# Minibinder variants against ribosomal protein uS17

The target is small ribosomal subunit protein uS17 from the Terrabacteria group.

Target sequence: MAVERNRRKTRIGIVVSDKMDKTVTVALEDFVRHSLYGKAVKTTKKVKAHDENNECNIGDKVRIMETRPLSKDKRWRLVNIVEKVK

Starting binder: DLEEEFDRIFERYNRLIDDFFRFIRSGNLEEARRTLRIMIEYLEMAIELAERGGASREAMRDLREQLRDVEEMLEGVIEFLREERRRRRRSR

This is the structural model for those sequences.
């Protein structure tokens, strides 16, 4: 029997806001195909991630993981800080 | 030609994304703010070109969502910089 693979995704992103208690805003780099020409172009999007211990600072590079919605807009959680802001 | 204009806009936009991440990673938040404002200008140009080029509803939605995301990132950086200036004045 084929079983669905792990549905949780991990992403690397950069913290762009840490003003909310236990919540950080993370900017992700992504590639999308624009519909007119089919070419891949670089984009950025933002997500909110849960930071249980308020560890993150703006500019930190972080690993986040998809999770069950923790609130309407928060569907990610912090796994670890990959590299601190300089 | 419309395709060439899209290519030029996104080539510049890709470099702006790289600049933004470099600035934010190094704590250059004033330069990050300036970069986000320019990114917004390029996204607005891209949206206008996509509308003239007959882009699908999905493509238009994706472009407008990206614009909204960049606008929200700009607001966040502006708020952070405003708070930093307020803290410095109080600590004197």
């Amino acid at each position: 029997m084929a079983v669905e693979r792990n549905r949780r995704k991990t992403r690397i992103g950069i913290v762009v806001s840490d003003k909310m208690d236990k919540t950080v805003t993370v900017a992700l780099e992504d590639f999308v195909r624009h519909s007119l020409y089919g070419k891949a172009v670089k984009t950025t999007k933002k997500v909110k991630a849960h930071d249980e211990n308020n560890e993150c600072n703006i500019g930190d590079k972080v690993r986040i993981m998809e999770t069950r919605p923790l609130s309407k807009d928060k569907r990610w959680r912090l796994v670890n800080i990959v590299e601190k802001v300089k | 030609d419309l395709e060439e204009e899209f290519d030029r806009i996104f080539e510049r936009y890709n470099r702006l994304i790289d600049d933004f991440f470099r600035f934010i990673r190094s704590g250059n938040l004033e330069e990050a703010r300036r970069t986000l404002r320019i990114m917004i200008e390029y996204l607005e140009m891209a949206i206008e070109l996509a509308e003239r080029g007959g882009a699908s509803r999905e493509a238009m939605r994706d472009l407008r969502e990206q614009l909204r995301d960049v606008e929200e990132m700009l607001e966040g950086v502006i708020e952070f910089l405003r708070e930093e200036r307020r803290r410095r004045r109080r600590s004197r």

All structures here are computed, and each reported effect reflects how a prediction model scores the interface, not a measurement.

## Helix 1 along the target's strands

The first variant is R25K. In helix 1 of the binder, R25 lies against target I14, K61 and E83, forms a salt bridge with that glutamate, and hydrogen-bonds to the backbone of G59, K84 and K86. The swap is predicted to be severely damaging. The model finds no reliable placement for the binder. Lysine keeps the charge, so arginine's longer reach and branched hydrogen-bonding head are probably what is missed.

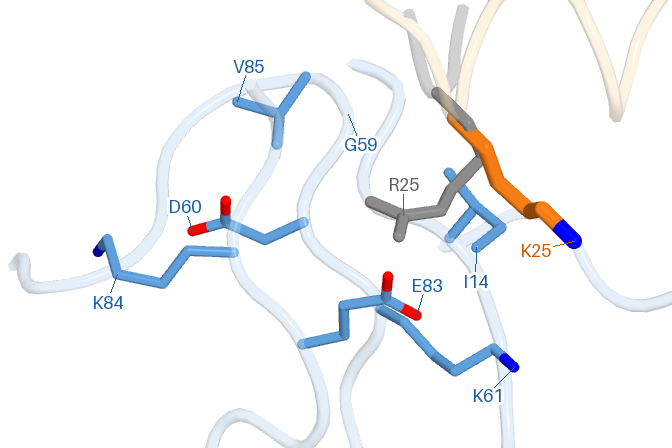
R25K near target I14, K61 and E83, with the old side chain gray, the new one orange and target residues blue. Dashes in these pictures mark polar contacts in a single prediction; the text counts only contacts that most of the models share.

I24M changes the neighboring binder residue, which rests on target I14 and I58. The modelled interface improves, and this variant becomes the current lead. Methionine keeps I58 and trades I14 for V16, while binder M73 picks up target K45. A flexible, unbranched side chain may fit this hydrophobic patch more comfortably.

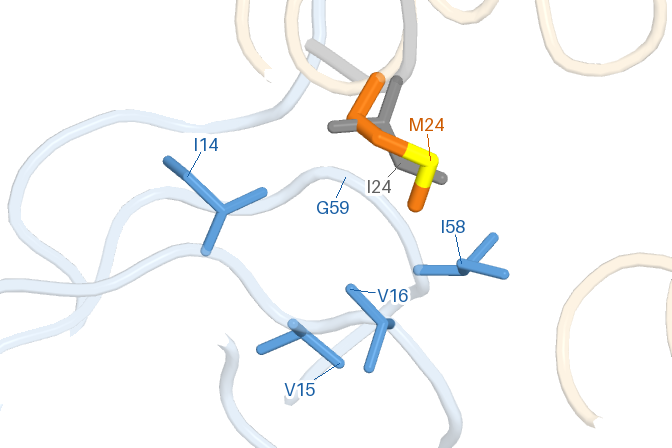
I24M beside target I14, V16 and I58.

I17V shortens a helix 1 side chain that touches target K42 and T43. It underperforms the lead by a wide margin in silico. Valine meets E29, K42 and T44 but leaves T43. Elsewhere, binder F6, F20 and Q66 lose their respective contacts with target H34, V16 and the T44 backbone, suggesting that the smaller residue shifts how the helices sit.

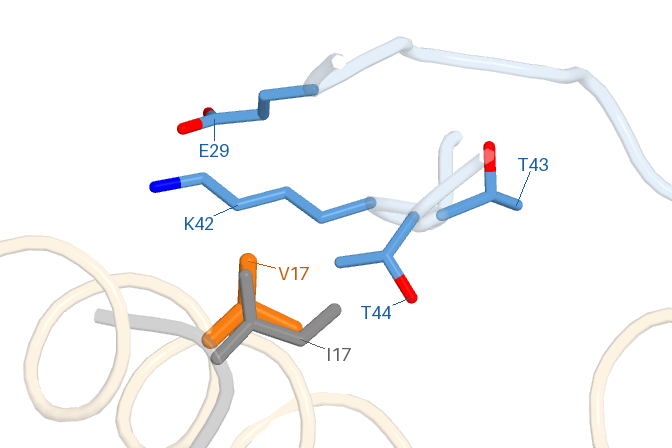
I17V among target E29, K42, T43 and T44.

L2Y, M24R, S26E and S56Y come together. Binder M24 sits on target V16 and I58, whereas L2 only grazes Y37, S26 grazes V85 and K86, and loop residue S56 grazes S35. The modelled interface deteriorates sharply, with no dependable pose left. Putting a charge on the hydrophobic patch at position 24 is a plausible cause, though it is not tested alone.

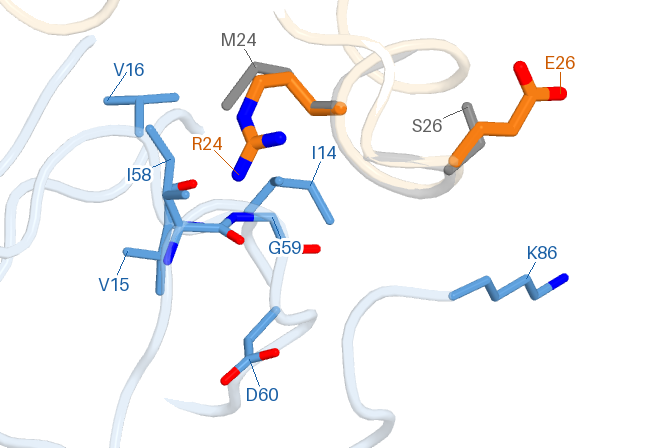
M24R and S26E, overlaid on the earlier design's pose, near target V16, I58 and K86.

## The H34–Y37 loop and the strand edges

The next variant combines F6Y, Y13H, D18S and Q66N. Binder F6 lies on target H34, L36 and Y37, and Y13 brushes K42 and T44. D18 pairs with K42 but sits near the like-charged E29, while Q66 in helix 3 touches T43 and bonds to the T44 backbone. The set is superior by the score, and all four swaps carry forward.

Y6 keeps the loop contacts and H13 remains peripheral. S18 hydrogen-bonds to target K42 and N66 to T43, although binder N14 loses its bond to the K42 backbone. Relief of the repulsion from E29 may contribute, but no single swap can be credited.

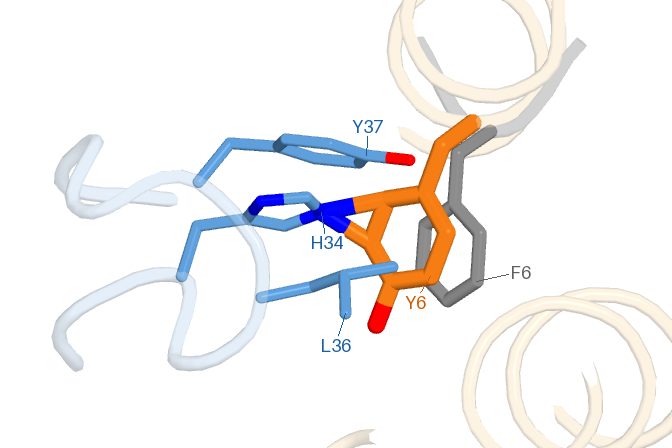
F6Y against target H34, L36 and Y37.

F10D and R25Y alter separate parts of helix 1. F10 covers target H34 and V41, and R25 holds its network around target E83. The pair is expected to hurt badly. D10 retains only V41. Y25 still lies on I14 and K61 and hydrogen-bonds to E83, but the salt bridge and backbone bonds are gone. Either the loss of that network or a carboxylate against V41 could be responsible.

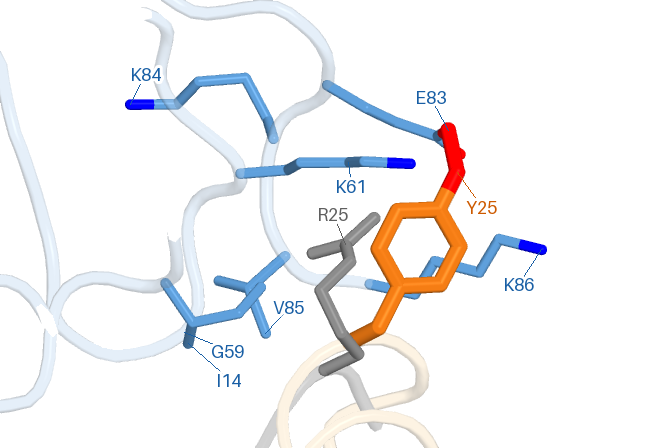
R25Y near target I14, K61 and E83.

I17V returns on the current lead, where the isoleucine still touches target K42 and T43. This variant is inferior by the score, though by less than before. Valine holds only K42. Binder N14 regains its backbone bond, but Y6 leaves target H34 and D69 leaves K45. Isoleucine's extra carbon seems useful for reaching T43.

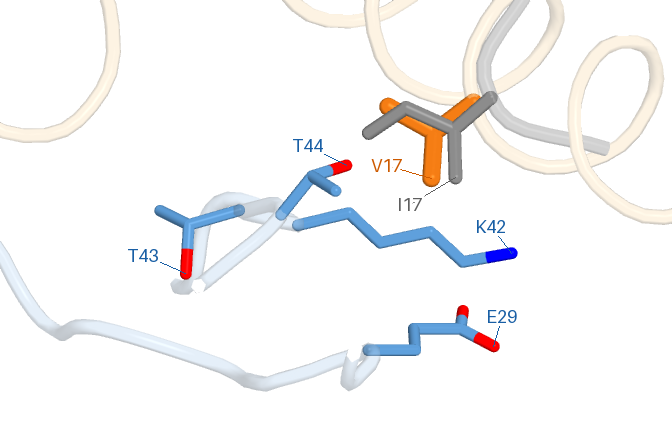
I17V beside target K42 and T43.

Y6W and G76L both add bulk. Binder Y6 rests on target H34, L36 and Y37, while G76 in helix 3 has only a glancing contact with V16. The variant outperforms the lead in silico and replaces it. W6 keeps the same partners, binder D7 and F10 now engage target Y37, and L76 reaches S17 and T25. Both swaps plausibly bury more surface, and leucine also suits a helix better than glycine, but their shares cannot be separated.

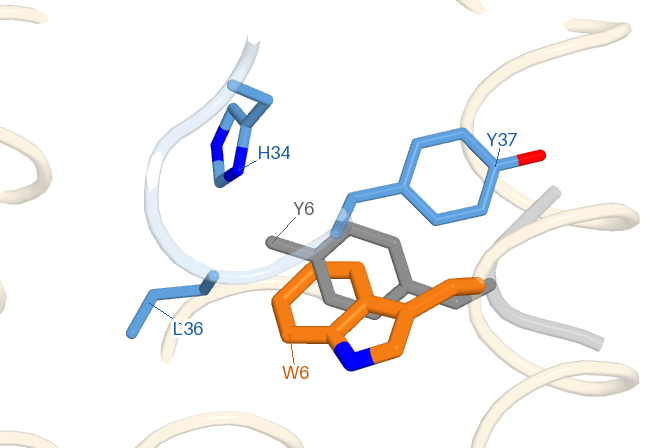
Y6W against target H34, L36 and Y37.

## The rim and the central face

S26E, now alone, replaces a binder serine that skims target V85 and K86. It is predicted to be tolerated, with no real gain, so the lead stands. Glutamate stays just as peripheral and forms no salt bridge with K86. This points toward the other swaps in the earlier variant that contained S26E.

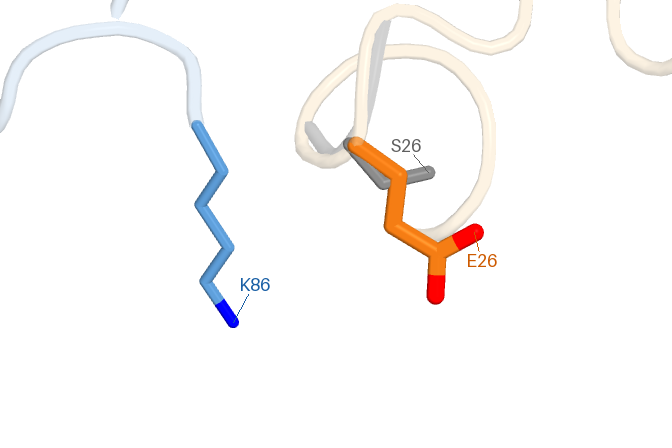
S26E near target K86.

F20Q replaces a helix 1 ring that makes only light contact with target V16 and A27. The swap is expected to hurt greatly, and the model can no longer place the binder with confidence. Such slight contacts do not explain the result. F20 may support the binder's own core or its hydrophobic neighbors at the interface.

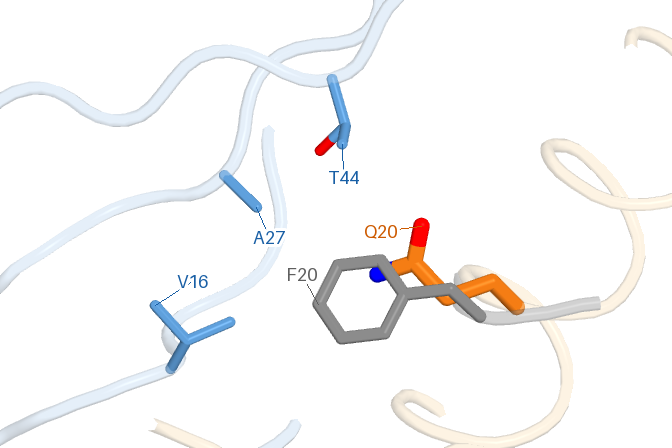
F20Q near target V16, A27 and T44.

F10V accompanies three helix 3 swaps, D69P, E79Q and E83T. Binder F10 spans target H34, Y37 and V41, and D69 lies along K45 and K46, bonding to the latter's backbone. Binder E79 skims target K19, and binder E83 forms a salt bridge with it. The combination is far inferior by the score. V10 reaches only V41, P69 hardly meets the target, and the K19 bridge disappears. Proline may also distort the helix, so several causes are possible.

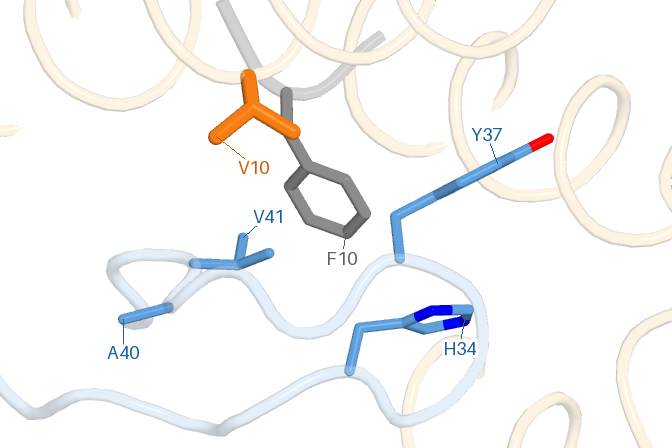
F10V near target H34, Y37 and V41.

G53A adds a methyl group in helix 2, where the glycine has no consistent target contact. The modelled interface is essentially unchanged, and the swap is not kept. A53 brushes target L36 while binder A59 loses that contact, so little new surface seems to be buried.

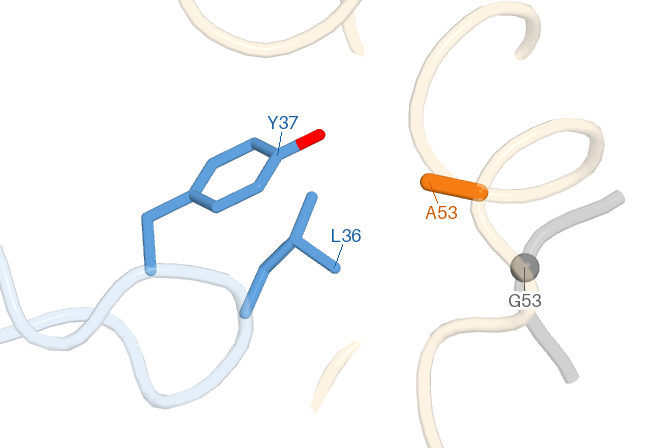
G53A near target L36 and Y37.

## Helix 3 and its helix 1 neighbors

S26E is next paired with M73I. S26 skims target V85 and K86, while M73 in helix 3 lies across V16, A27 and K46. The variant performs on a par with the lead in silico and is not adopted. E26 remains at the rim, and I73 gives up A27 but keeps V16 and K46, apparently enough nonpolar contact for this site.

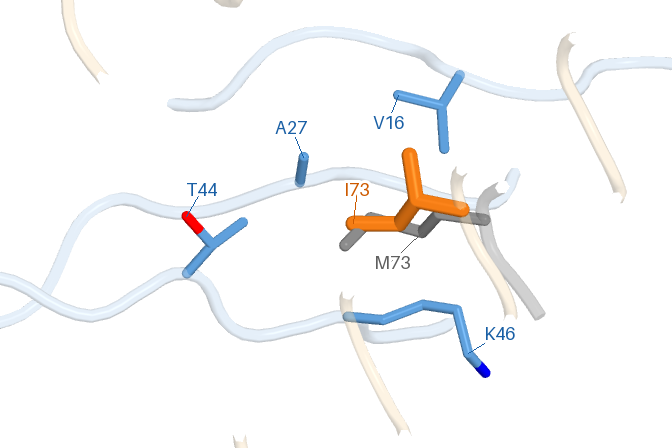
M73I among target V16, A27, T44 and K46.

A59V and M73I both change helix 3, where A59 touches target L36 and M73 covers V16, A27 and K46. Together they are predicted to be neutral, leaving the lead in place. V59 contacts H34 instead of L36, and I73 again lacks A27. Binder F10 loses target H34 and Y37 while binder E79 gains a salt bridge to K19, changes that may offset each other.

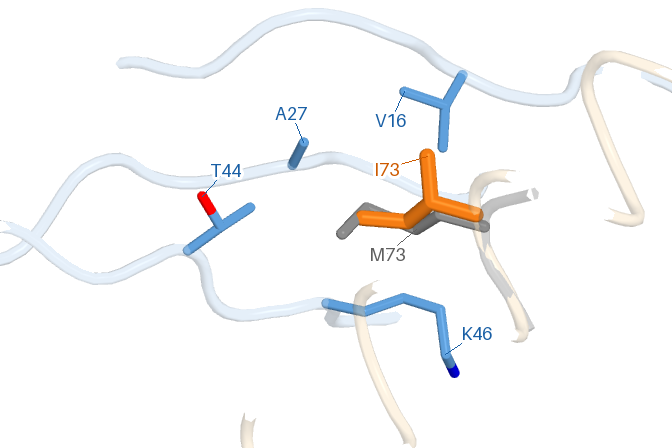
M73I near target V16, A27 and K46.

Another variant carries W6Y, I17V, D69N and M73I. In the lead, W6 covers target H34, L36 and Y37, and I17 touches E29, K42 and T43. D69 lies along K45 and K46, and M73 spans V16, A27 and K46. The score shows no meaningful difference, and the lead is retained.

Y6 keeps only Y37, V17 loses T43, and I73 loses A27. However, binder N69, H13 and N14 form new hydrogen bonds to the target backbone at T44, K42 and A40, respectively. These may compensate for the reduced packing, and the cost of I17V evidently depends on its surroundings.

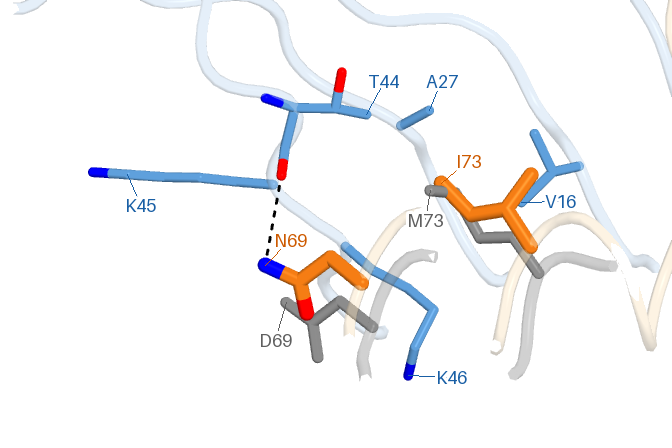
M73I and D69N near target V16, T44, K45 and K46.

D7N, F21K, N66Q and L76F span helices 1 and 3. D7 bonds to target Y37 and pairs with K39, and F21 covers I14, A27, L28, E29 and T44. N66 skims T43 and T44, while L76 rests on S17 and T25. The modelled interface deteriorates markedly. K21 forms a salt bridge with E29 but gives up the ring's broad packing, and N7 scarcely reaches K39. Since Q66 touches T43 and F76 keeps leucine's partners, the losses at positions 7 and 21 are the likelier causes.

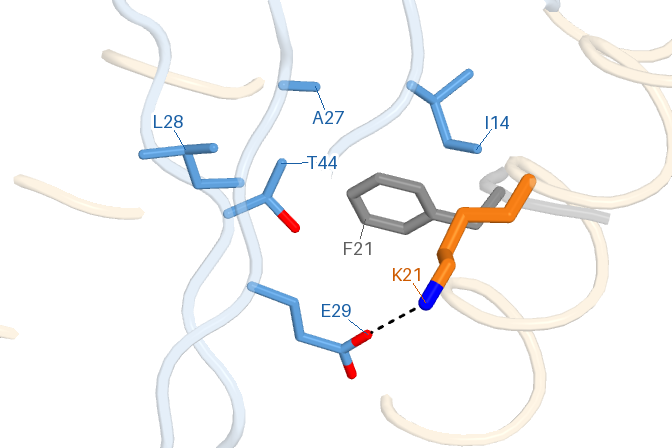
F21K among target I14, A27, E29 and T44.

F21I and R25E replace the ring spanning target I14, A27, L28, E29 and T44 and the arginine that bridges to target E83. The pair underperforms the lead in silico. I21 retains only I14 and E29. E25 finds a salt bridge with K61 and keeps the backbone link to K86, but loses target E83 and the bonds to G59 and K84. The new charge pair apparently cannot make up for the combined losses.

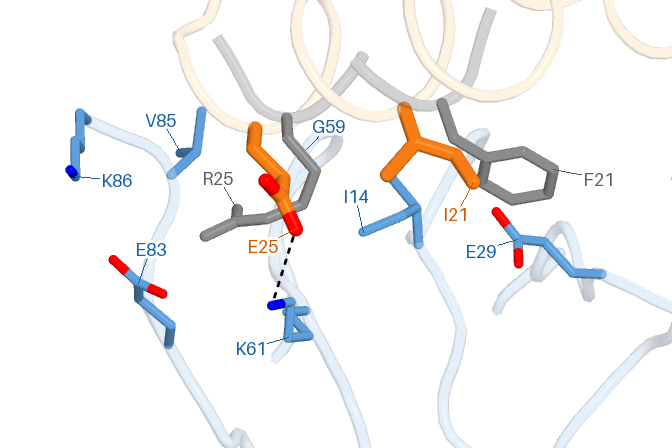
R25E and F21I near target I14, E29, K61 and E83.

## What the target favors

The best design is the lead established by Y6W and G76L. Relative to the start it carries F6W, Y13H, D18S, I24M, Q66N and G76L, and its confidently modelled interface is far superior by the score.

Final binder: DLEEEWDRIFERHNRLISDFFRFMRSGNLEEARRTLRIMIEYLEMAIELAERGGASREAMRDLRENLRDVEEMLELVIEFLREERRRRRRSR

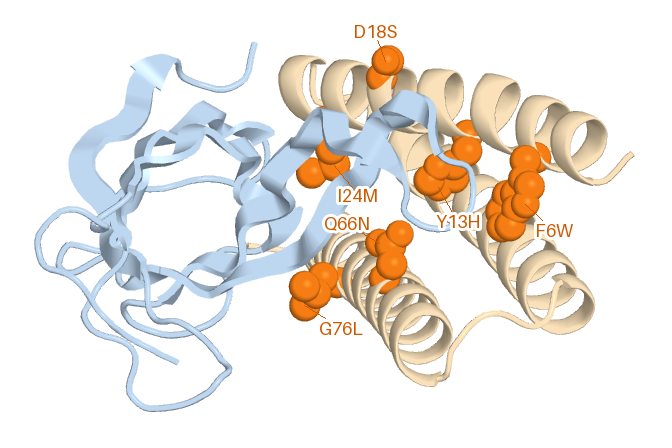
The final complex, with the target pale blue, the binder pale orange and side chains that differ from the start as orange spheres.

The predictions favor a largely hydrophobic helix 1 face with a polar anchor. That anchor is binder R25, which engages target E83 and the nearby backbone, and even lysine substitutes poorly. Methionine is preferred to isoleucine at position 24, over target V16 and I58. Isoleucine is the safer choice at 17, and F20 is worth keeping despite its light contacts.

Evidence from combined swaps favors aromatic rings at binder positions 6 and 10 against the target's H34–Y37 loop, and at 21 across its strands. It also supports a small neutral residue at 18 near target E29, leucine at 76 over S17 and T25, and methionine or isoleucine at 73. Acidic binder residues at 3, 7, 72 and 83 complement the target's lysines, though none is tested alone. Positions 26 and 53 accept the swaps tried without predicted benefit.

The predictions argue against replacing R25, shrinking F10 or F21, putting charged or polar groups in place of hydrophobic residues at 10, 20, 21 or 24, and probably placing proline in helix 3.